# Mutations in an antibody Fv against a cyanobacterial COQ10 START domain protein

The binder covers a mostly helical surface of the coenzyme Q-binding protein COQ10 START domain-containing protein from Cyanophyceae, where a patch of phenylalanines and valines lies among polar and charged residues. All structures and binding outcomes described here are computed predictions, not measurements.

Target sequence: MSEWLEHTVQVEVEQPIDRVWQLWADVEQLPNWMNWITSVQVLENQPELSRWTLSTAGLQFSWKSKITKQIPNQIIQWESIDGLPNRGAIRFYDRATSTIVKMTISYAVPELLARVMNTPFVGRFVESTIQADLDRFRDYAMR

Starting Fv: VH: EVTLKESGPALVKPTQTLTLTCTFSGFSLDKGAVMIGWIRQPPGKALEWLANIPGDDDKHYNPSLKNRLTISKDTSKNQVVLTMTNMDPVDTATYYCARLGIFSADVWGQGTMVTVSS VL: DIQMTQSPSSLSASVGDRVTITCLASEDIIILLAWYQQKPGKAPKLLIYAASKLQSGVPSRFSGSGSGTDYTLTISSLQPEDFATYYCQQFYDTTLTFGGGTKVEIK

Backbone model:
């Protein structure tokens, strides 16, 4: 039996929303700040599809994602169509001289693993790791 | 070849502030999936967890000591610093830093003995 | 905070004996428990994580079991190098409390 888990993280970046959007809209560049993501490869002749590879703790996962919504300066939304079941959204909020990037990620895991991942320590540990990737984006964007 | 090493004073006077540095190698905090934690052990007594810090700086402290503890990191130097204020003779202990994963503290430093006396 | 109660606080045993050490959590910690061995003057060494998983390089005579609140470390055939103090630590809550320790002495 599988259970869906969800994490929401955000960061404020002192960059205009157009620049922040351009960085995220090129999904093949995500590994430059998302340390868990080894590669993202947009499929030839199908720009809404991409193959993702994630590596963590010596394990490797791969799946195909489909962009389900992409509105400039507002949202990028995706869902997996094979491999590890996951979906998510990246939302952008204009703060004049800065931009808030809010990322929501959901994925399905076996029930026992879900119980472990929902405990106070393990849950915070997982969320801290996702937040660290987003904090790395802030540093990347300031270059 | 993961290593951690504690450094700091061996002797501190009561009321002074203790500053300990953990220098580590073979891994990085900014890659995620690990933290640095501090644990102490008074002579002949049990282990006591003090604080931990992950790559995203979401730090946690032992609630009974949190008003006295500050933990910080410098990932460019592979260092974590613990500061403990208002030292008292009961704080005499060996202080360890360790790498924390999700399920355990899997690699420990050798520890540094800190004696608090006038 | 989650209190971890270890028992016994000390024990004496002979080489070859089966030794059992227990750790009781004040609430369900869902297998999030580690066991450590500490010899005099040394840092603790990880033996078991996630209640039952043996750390690499640890002899197979060490095993862990339990769930919920009750956890056990077993040494199936005690060796001279096993006299040490053993600690449990929970990884359920953000305050990563240790048990009080169990000192194992060789007769």
């Amino acid at each position: 039996m599988s259970e869906w888990l969800e994490h929401t993280v955000q960061v404020e970046v002192e960059q205009p929303i157009d620049r922040v959007w351009q960085l995220w809209a090129d999904v093949e560049q995500l590994p430059n700040w998302m340390n868990w993501i080894t590669s993202v490869q947009v499929l030839e002749n199908q720009p809404e599809l991409s193959r993702w590879t994630l590596s963590t703790a010596g394990l490797q996962f791969s799946w195909k994602s489909k962009i389900t919504k992409q509105i400039p300066n507002q949202i990028i939304q995706w869902e997996s169509i094979d491999g590890l079941p996951n979906r998510g959204a990246i939302r952008f909020y204009d703060r004049a001289t800065s931009t808030i990037v809010k990322m929501t990620i959901s994925y399905a895991v076996p029930e026992l693993l879900a119980r472990v991942m929902n405990t106070p320590f393990v849950g915070r540990f997982v969320e801290s790791t996702i937040q660290a990737d987003l904090d790395r984006f802030r540093d990347y964007a300031m270059r | 070849e993961v290593t951690l090493k504690e450094s700091g004073p061996a002797l501190v006077k009561p009321t002074q502030t203790l500053t300990l540095t953990c220098t580590f190698s073979g891994f990085s905090l900014d890659k995620g999936a690990v933290m640095i934690g501090w644990i102490r052990q008074p002579p002949g007594k049990a282990l006591e967890w003090l604080a931990n810090i992950p790559g995203d700086d979401d730090k946690h402290y032992n609630p009974s000591l949190k008003n006295r503890l500050t933990i910080s990191k410098d990932t460019s130097k592979n260092q974590v610093v613990l500061t403990m204020t208002n030292m008292d003779p009961v704080d005499t202990a060996t202080y360890y830093c360790a790498r924390l994963g999700i399920f355990s503290a899997d690699v420990w430093g050798q520890g540094t003995m800190v004696t608090v006396s006038s | 905070d989650i209190q971890m109660t270890q028992s016994p606080s000390s024990l004496s045993a002979s080489v070859g004996d089966r030794v059992t050490i227990t750790c009781l959590a004040s609430e369900d910690i869902i297998i999030l428990l580690a066991w450590y061995q500490q010899k005099p003057g040394k840092a603790p060494k990880l033996l078991i994580y996630a209640a039952s998983k043996l750390q690499s390089g640890v002899p197979s005579r060490f095993s862990g079991s339990g769930s919920g609140t009750d956890y056990t470390l077993t040494i199936s055939s005690l060796q001279p190098e096993d006299f040490a103090t053993y600690y449990c630590q929970q990884f359920y809550d953000t305050t990563l409390t240790f048990g009080g320790g169990t000192k194992v002495e060789i007769k």

Numbering is sequential along each chain, with no antibody scheme. Binder residues are marked heavy or light, and all others belong to the target. At the start, heavy Met35, heavy Ile102, light Phe91 and light Leu96 gather around the patch formed by Phe121, Val122 and Phe125. Heavy Asp58 forms a salt bridge with Arg124, and light Asp28 forms one with Arg115. Each mutant is made from the running best and compared with it.

1. With leucine in place of heavy Pro54 and proline in place of heavy Ile102, engagement with the target likely intensifies. In CDR-H2, the old proline only grazes Ser128, whereas leucine rests against it and Phe125. In CDR-H3, the new proline keeps isoleucine's contacts with Val122 and Phe125, and neighbouring heavy Phe103 reaches Val122. Better hydrophobic cover may outweigh the loss of heavy Asp30's backbone hydrogen bond to Arg136, though neither mutation is tested alone. Both are carried forward.

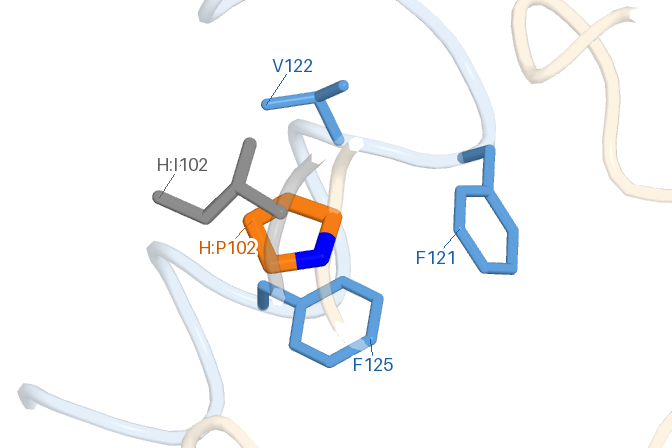
Proline in place of heavy Ile102 beside Phe121, Val122 and Phe125, with the old side chain gray, the new one orange and target residues blue. Dashes in these pictures mark polar contacts in a single prediction; some don't hold up in repeat predictions, and the text doesn't count them.

2. The mutant with phenylalanine in place of heavy Asp56 and leucine in place of light Asp28 is judged about equivalent to the running best in predicted binding. The heavy aspartate only brushes Arg124 and Ser128, while the ring reaches Asp135. In CDR-L1, leucine gives up the Arg115 salt bridge and finds no lasting partner. Gain and loss may cancel, and neither mutation is kept.

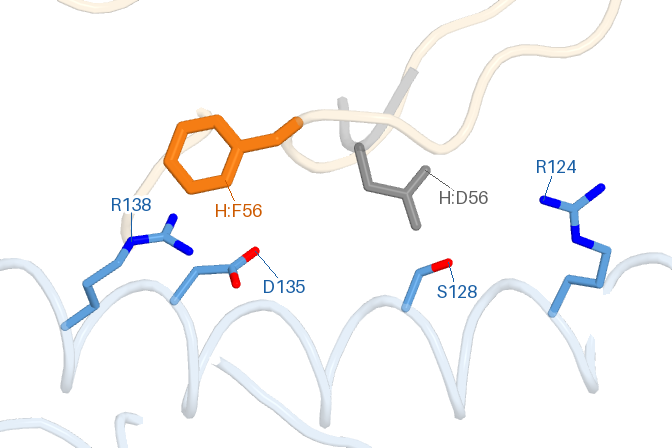
Phenylalanine in place of heavy Asp56, with Arg124, Ser128, Asp135 and Arg138.

3. With asparagine in place of heavy Gly101 and phenylalanine in place of light Leu32, the modelled complex seems far more loosely bound. The glycine lies close to Phe121 and Phe125, and the leucine sits against Thr119 and Val122. The mutant cannot be placed reliably on the target, so its contacts are unknown and crowding by the larger side chains is only a guess. Both are dropped.

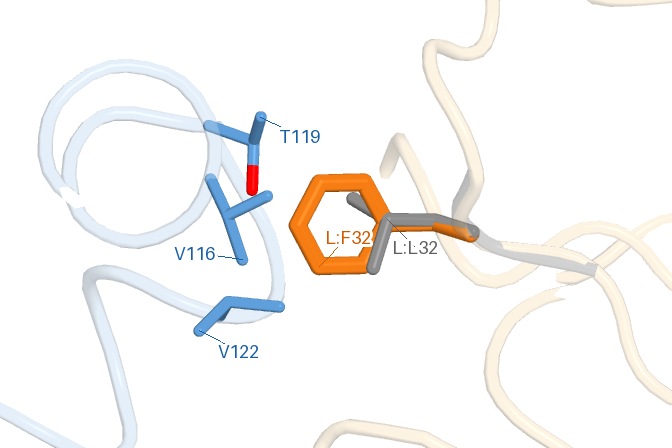
Phenylalanine in place of light Leu32, overlaid on the earlier design's pose, with Val116, Thr119 and Val122.

4. With arginine in place of heavy Pro102 and isoleucine in place of light Phe91, binding is expected to fall far below that of the running best. Arginine retains Phe125, but both it and heavy Phe103 lose Val122. Isoleucine in CDR-L3 still meets Phe121. A charge on the hydrophobic patch, the loss of an aromatic partner for Phe121, or both could be responsible. The mutant is discarded.

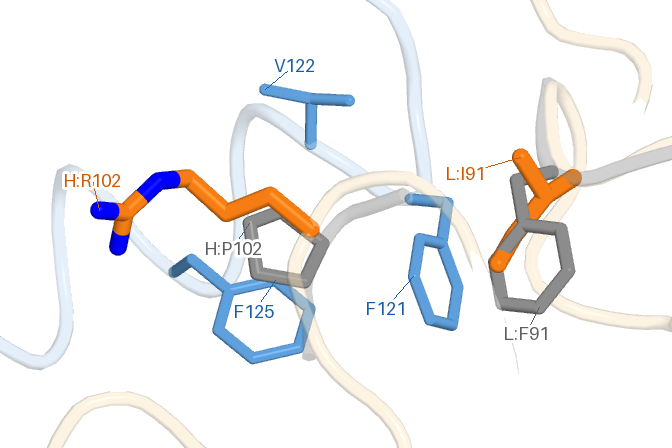
Arginine in place of heavy Pro102 and isoleucine in place of light Phe91, with Phe121, Val122 and Phe125.

5. With leucine in place of heavy Pro102 and methionine in place of light Thr94, predicted affinity decreases. Leucine keeps Val122 and Phe125 and adds Ala57, while methionine trades threonine's contact with Pro120 for Phe121. Heavy Phe103 leaves Val116 and Val122, yet polar contacts appear elsewhere, so the contacts do not clearly explain the decline. Neither mutation is kept.

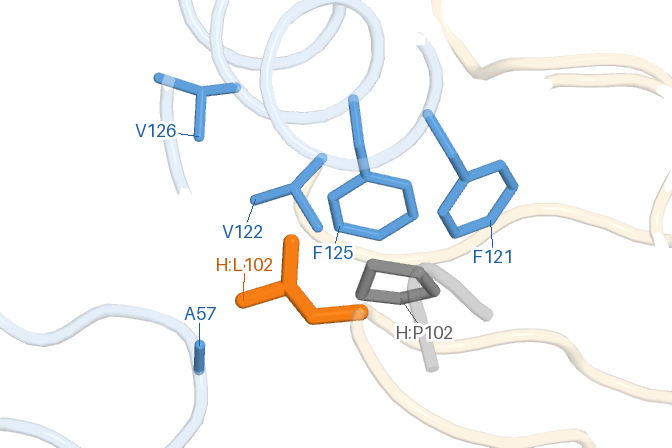
Leucine in place of heavy Pro102, with Ala57, Phe121, Val122, Phe125 and Val126.

6. With isoleucine in place of heavy Leu100 and phenylalanine in place of light Tyr92, engagement likely remains steady. The leucine skims Phe125, whereas isoleucine leans on Phe121. Phenylalanine preserves tyrosine's contacts with Thr119 and Pro120 and its backbone hydrogen bond with Phe121, suggesting that the hydroxyl adds little. The running best stands.

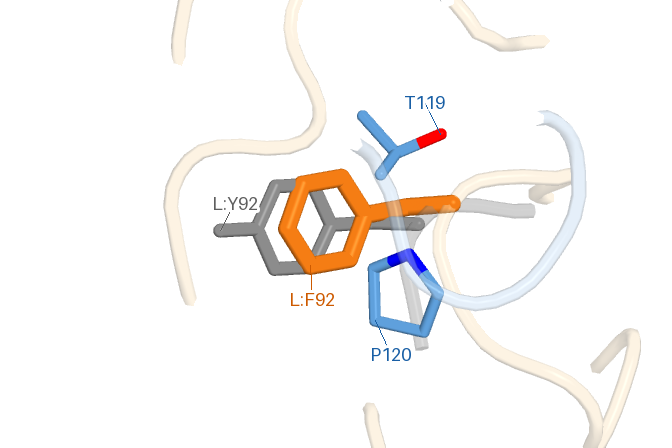
Phenylalanine in place of light Tyr92, with Thr119 and Pro120.

7. The mutant with tyrosine in place of heavy Asp58 and glutamine in place of heavy His60 is judged roughly equivalent in computed binding. Tyrosine lies against Arg124 instead of forming a salt bridge with it. Glutamine meets Phe121, where histidine only grazes Arg124. The new packing may make up for the lost charge pair, and the running best is unchanged.

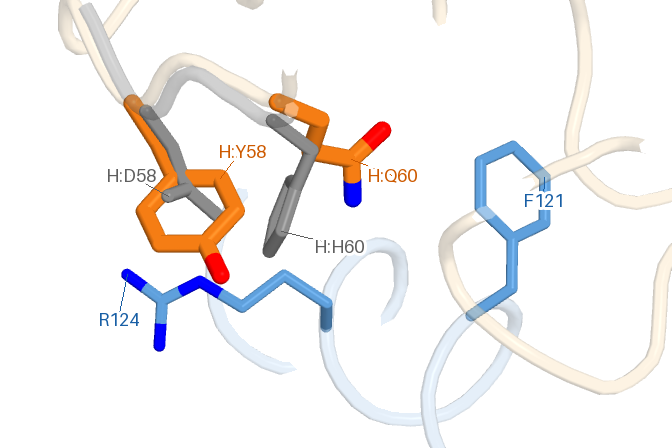
Tyrosine in place of heavy Asp58 and glutamine in place of heavy His60, with Phe121 and Arg124.

8. With leucine in place of heavy Asp56 and serine in place of heavy Asp58, the modelled complex seems about as tightly bound. Leucine has no stable contact, and serine exchanges the Arg124 salt bridge for a faint touch on Ser128. Heavy Asp30 gains backbone hydrogen bonds to Asn35 and Arg136, so the bridge appears either minor or compensated. Neither mutation is kept.

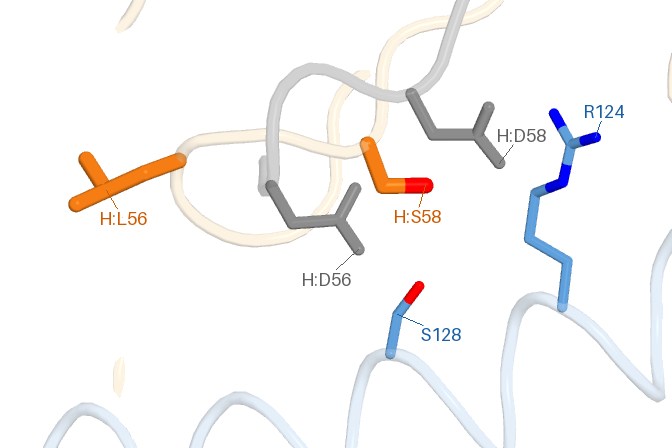
Serine in place of heavy Asp58 and leucine in place of heavy Asp56, with Arg124 and Ser128.

9. With alanine in place of heavy Met35 and glutamate in place of heavy Asp58, binding is expected to stay level with the running best. The short alanine in CDR-H1 keeps Phe125 but loses Phe121, which heavy His60 now touches, perhaps in compensation. Glutamate conserves the negative charge and the Arg124 salt bridge. The mutant is set aside.

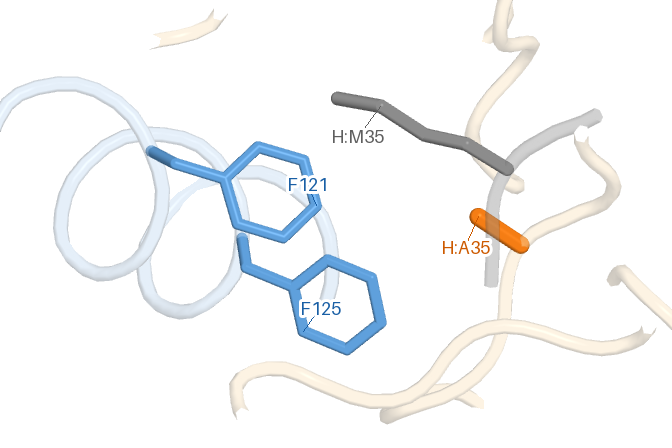
Alanine in place of heavy Met35, with Phe121 and Phe125.

10. With tyrosine in place of heavy His60 and isoleucine in place of heavy Pro102, predicted affinity decreases sharply. Both new side chains reach Phe121, and isoleucine retains Val122 and Phe125, but heavy Phe103 comes away from Val116 and Val122. Restoring the starting isoleucine may cost a loop shape that proline supports, although the bulky tyrosine could also be responsible. Both are dropped.

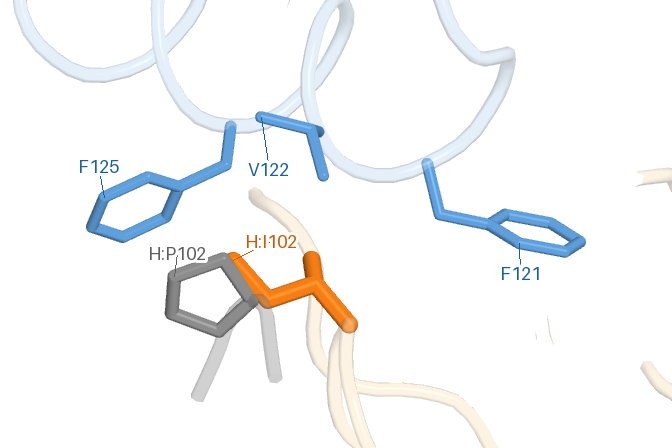
Isoleucine in place of heavy Pro102, with Phe121, Val122 and Phe125.

11. With lysine in place of heavy Ala33 and phenylalanine in place of heavy Asp58, engagement likely holds steady. Like alanine, lysine makes only glancing contact with Phe125 and Thr129. Phenylalanine rests on Arg124, again suggesting that the salt bridge there is replaceable. The running best stands.

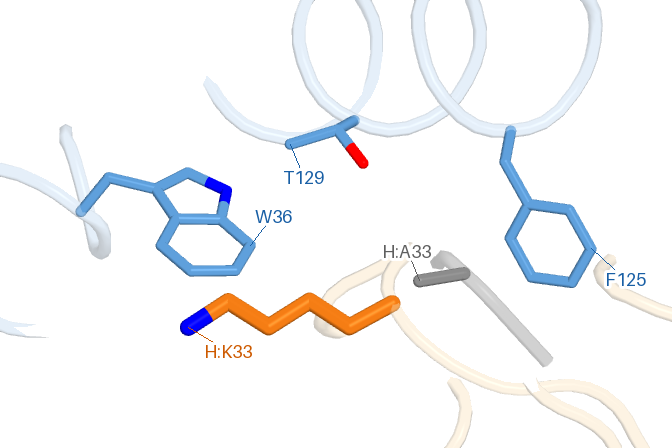
Lysine in place of heavy Ala33, with Trp36, Phe125 and Thr129.

12. The mutant with alanine in place of heavy Met35 and leucine in place of heavy Pro102 is judged about equivalent in predicted binding. Alanine loses Phe121, leucine keeps Val122 and Phe125, and heavy Phe103 loses both valines. Heavy Ala33 gains a backbone hydrogen bond to Thr129, and heavy Asp56 a salt bridge to Arg124. Similar shifts accompany the decline in mutant 5, so the partner mutation seems to matter. Neither mutation is kept.

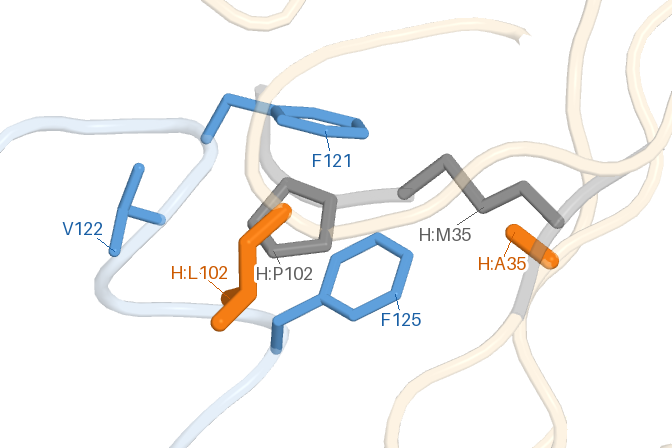
Leucine in place of heavy Pro102 and alanine in place of heavy Met35, with Phe121, Val122 and Phe125.

13. With serine in place of heavy Asp30 and proline in place of heavy Gly55, the modelled complex seems far more tightly bound. Neither old residue has a lasting target contact. Serine makes backbone hydrogen bonds to Asn35 and Arg136, and proline settles on Phe125, Ser128 and Thr129. Nearby, heavy Leu54 reaches Arg124, while heavy Asp56 gains a salt bridge to Arg124 and a backbone hydrogen bond to Ser128. Exchanging flexible glycine for a rigid ring may hold CDR-H2 against the helix, but the two mutations' shares cannot be separated. Both are carried forward.

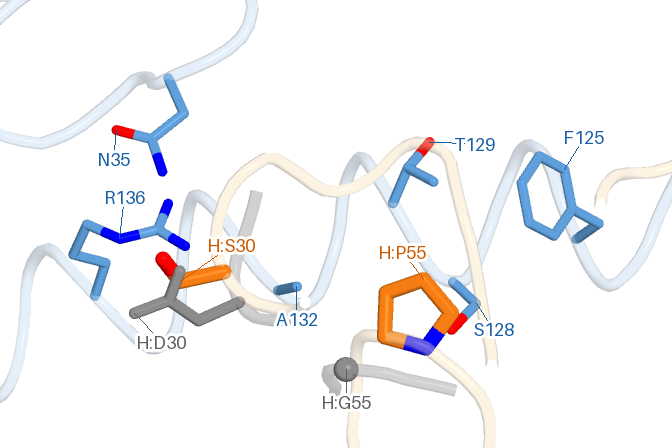
Proline in place of heavy Gly55 and serine in place of heavy Asp30, the old binder overlaid on the new pose, with Asn35, Phe125, Ser128, Thr129 and Arg136.

14. With serine in place of heavy Gly32 and valine in place of light Leu96, binding is expected to stay level with the new running best. Neither glycine nor serine holds a contact with the target. Valine still meets Phe121, so a smaller hydrophobic side chain appears sufficient. The mutant is set aside.

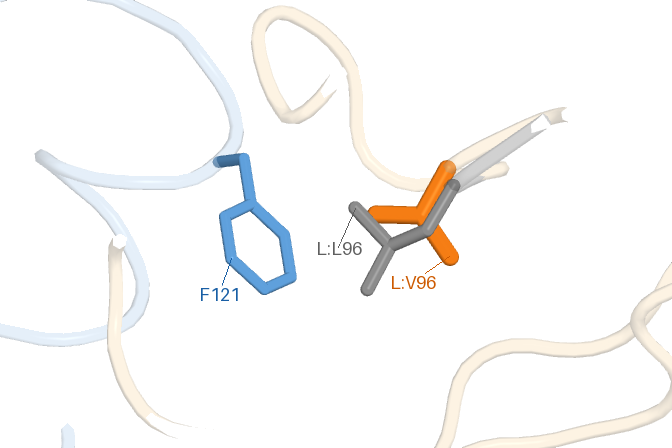
Valine in place of light Leu96, with Phe121.

15. With tyrosine in place of light Ile30 and arginine in place of light Tyr92, predicted affinity is maintained. Tyrosine firms up isoleucine's faint contacts with Arg115 and Thr119. Arginine loses Pro120 but keeps Thr119 and the backbone hydrogen bond with Phe121. Heavy Phe103 leaves both valines here too, so that loss alone seems not to account for earlier declines. Neither mutation is kept.

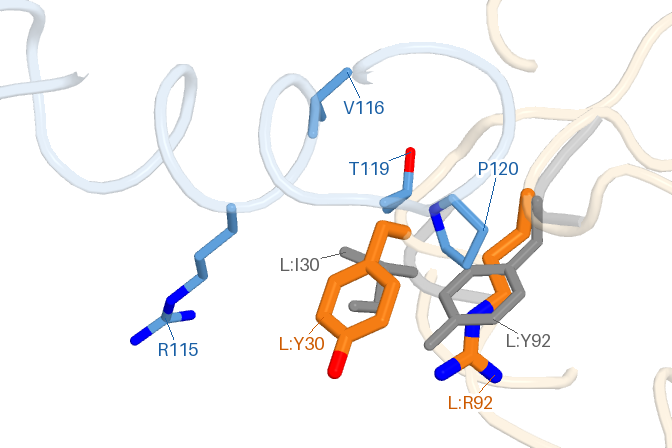
Arginine in place of light Tyr92 and tyrosine in place of light Ile30, with Arg115, Val116, Thr119 and Pro120.

16. With serine in place of heavy Leu54 and tyrosine in place of heavy Pro102, engagement likely fades greatly. Serine only brushes Ser128, where leucine sits against both it and Arg124. Tyrosine keeps Phe125 but moves from Val122 to Ala57 and Val126. Heavy Pro55 loses Phe125, Ser128 and Thr129, suggesting that lost support, added bulk or both unseat CDR-H2. The mutant is discarded.

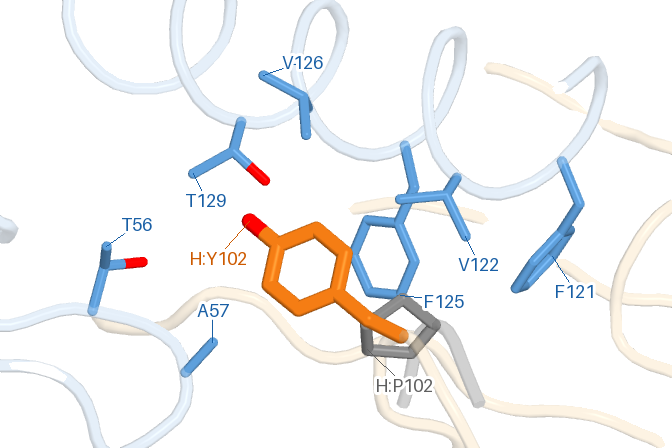
Tyrosine in place of heavy Pro102, with target residues including Ala57, Val122, Phe125 and Val126.

17. The mutant with leucine in place of heavy Pro102 and tryptophan in place of light Leu96 is judged worse in predicted binding. The new leucine retains Phe125, but it and heavy Phe103 lose Val122. Tryptophan meets Phe121 as its predecessor does, adding bulk without a new partner. Poorer cover of Val122 or crowding near Phe121 may be the cause. Both are dropped.

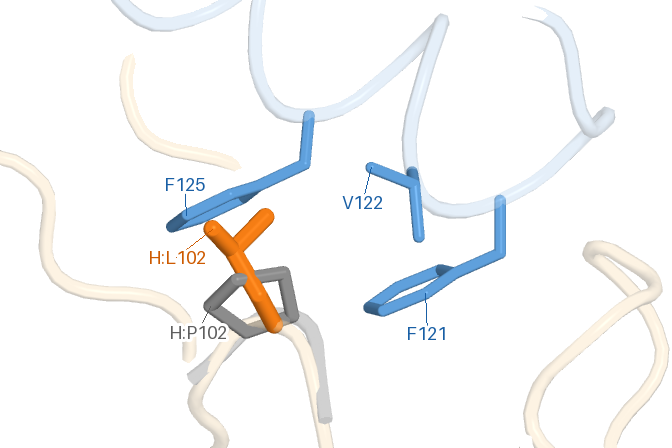
Leucine in place of heavy Pro102, with Phe121, Val122 and Phe125.

The overall best is mutant 13, which differs from the start by heavy Ser30, heavy Leu54, heavy Pro55 and heavy Pro102. It is predicted to bind far better than the starting Fv, and its interface is modelled with confidence.

Final Fv: VH: EVTLKESGPALVKPTQTLTLTCTFSGFSLSKGAVMIGWIRQPPGKALEWLANILPDDDKHYNPSLKNRLTISKDTSKNQVVLTMTNMDPVDTATYYCARLGPFSADVWGQGTMVTVSS VL: DIQMTQSPSSLSASVGDRVTITCLASEDIIILLAWYQQKPGKAPKLLIYAASKLQSGVPSRFSGSGSGTDYTLTISSLQPEDFATYYCQQFYDTTLTFGGGTKVEIK

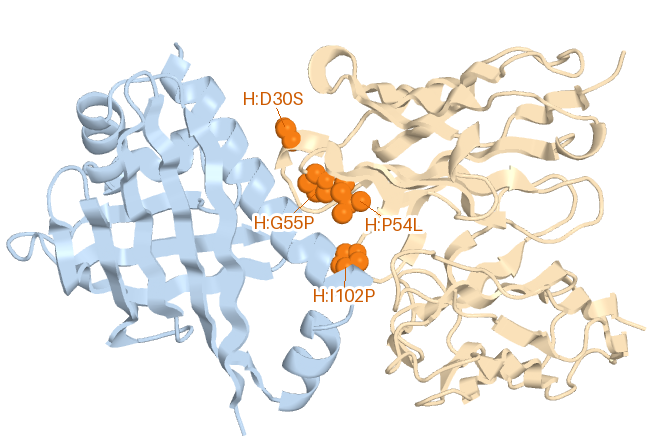
The whole final complex, with the target pale blue, the binder pale orange and the side chains that differ from the start as orange spheres.

The predictions favor close hydrophobic cover of Phe121, Val122 and Phe125. Heavy Met35, light Phe91 and light Leu96 surround Phe121, while heavy Pro102, heavy Phe103 and light Leu32 cover Val122. Along the helix, they favor leucine at heavy 54 and a compact, rigid proline at heavy 55, accompanied by serine at heavy 30 with its backbone bonds to Asn35 and Arg136. These preferences all come from paired mutations.

There appears to be more freedom at light 92, whose backbone bond survives with phenylalanine or arginine, and at heavy 35 and light 96, which accept smaller hydrophobic residues. The acids at heavy 56 and heavy 58 pair with Arg124 in the final design, though both are replaceable before heavy Pro55 is present.

The predictions mainly discourage replacing heavy Pro102: mutants with arginine, isoleucine or tyrosine there fare far worse, and those with leucine at best break even. They also argue against enlarging heavy Gly101 and light Leu32 together, at the edge of the hydrophobic patch.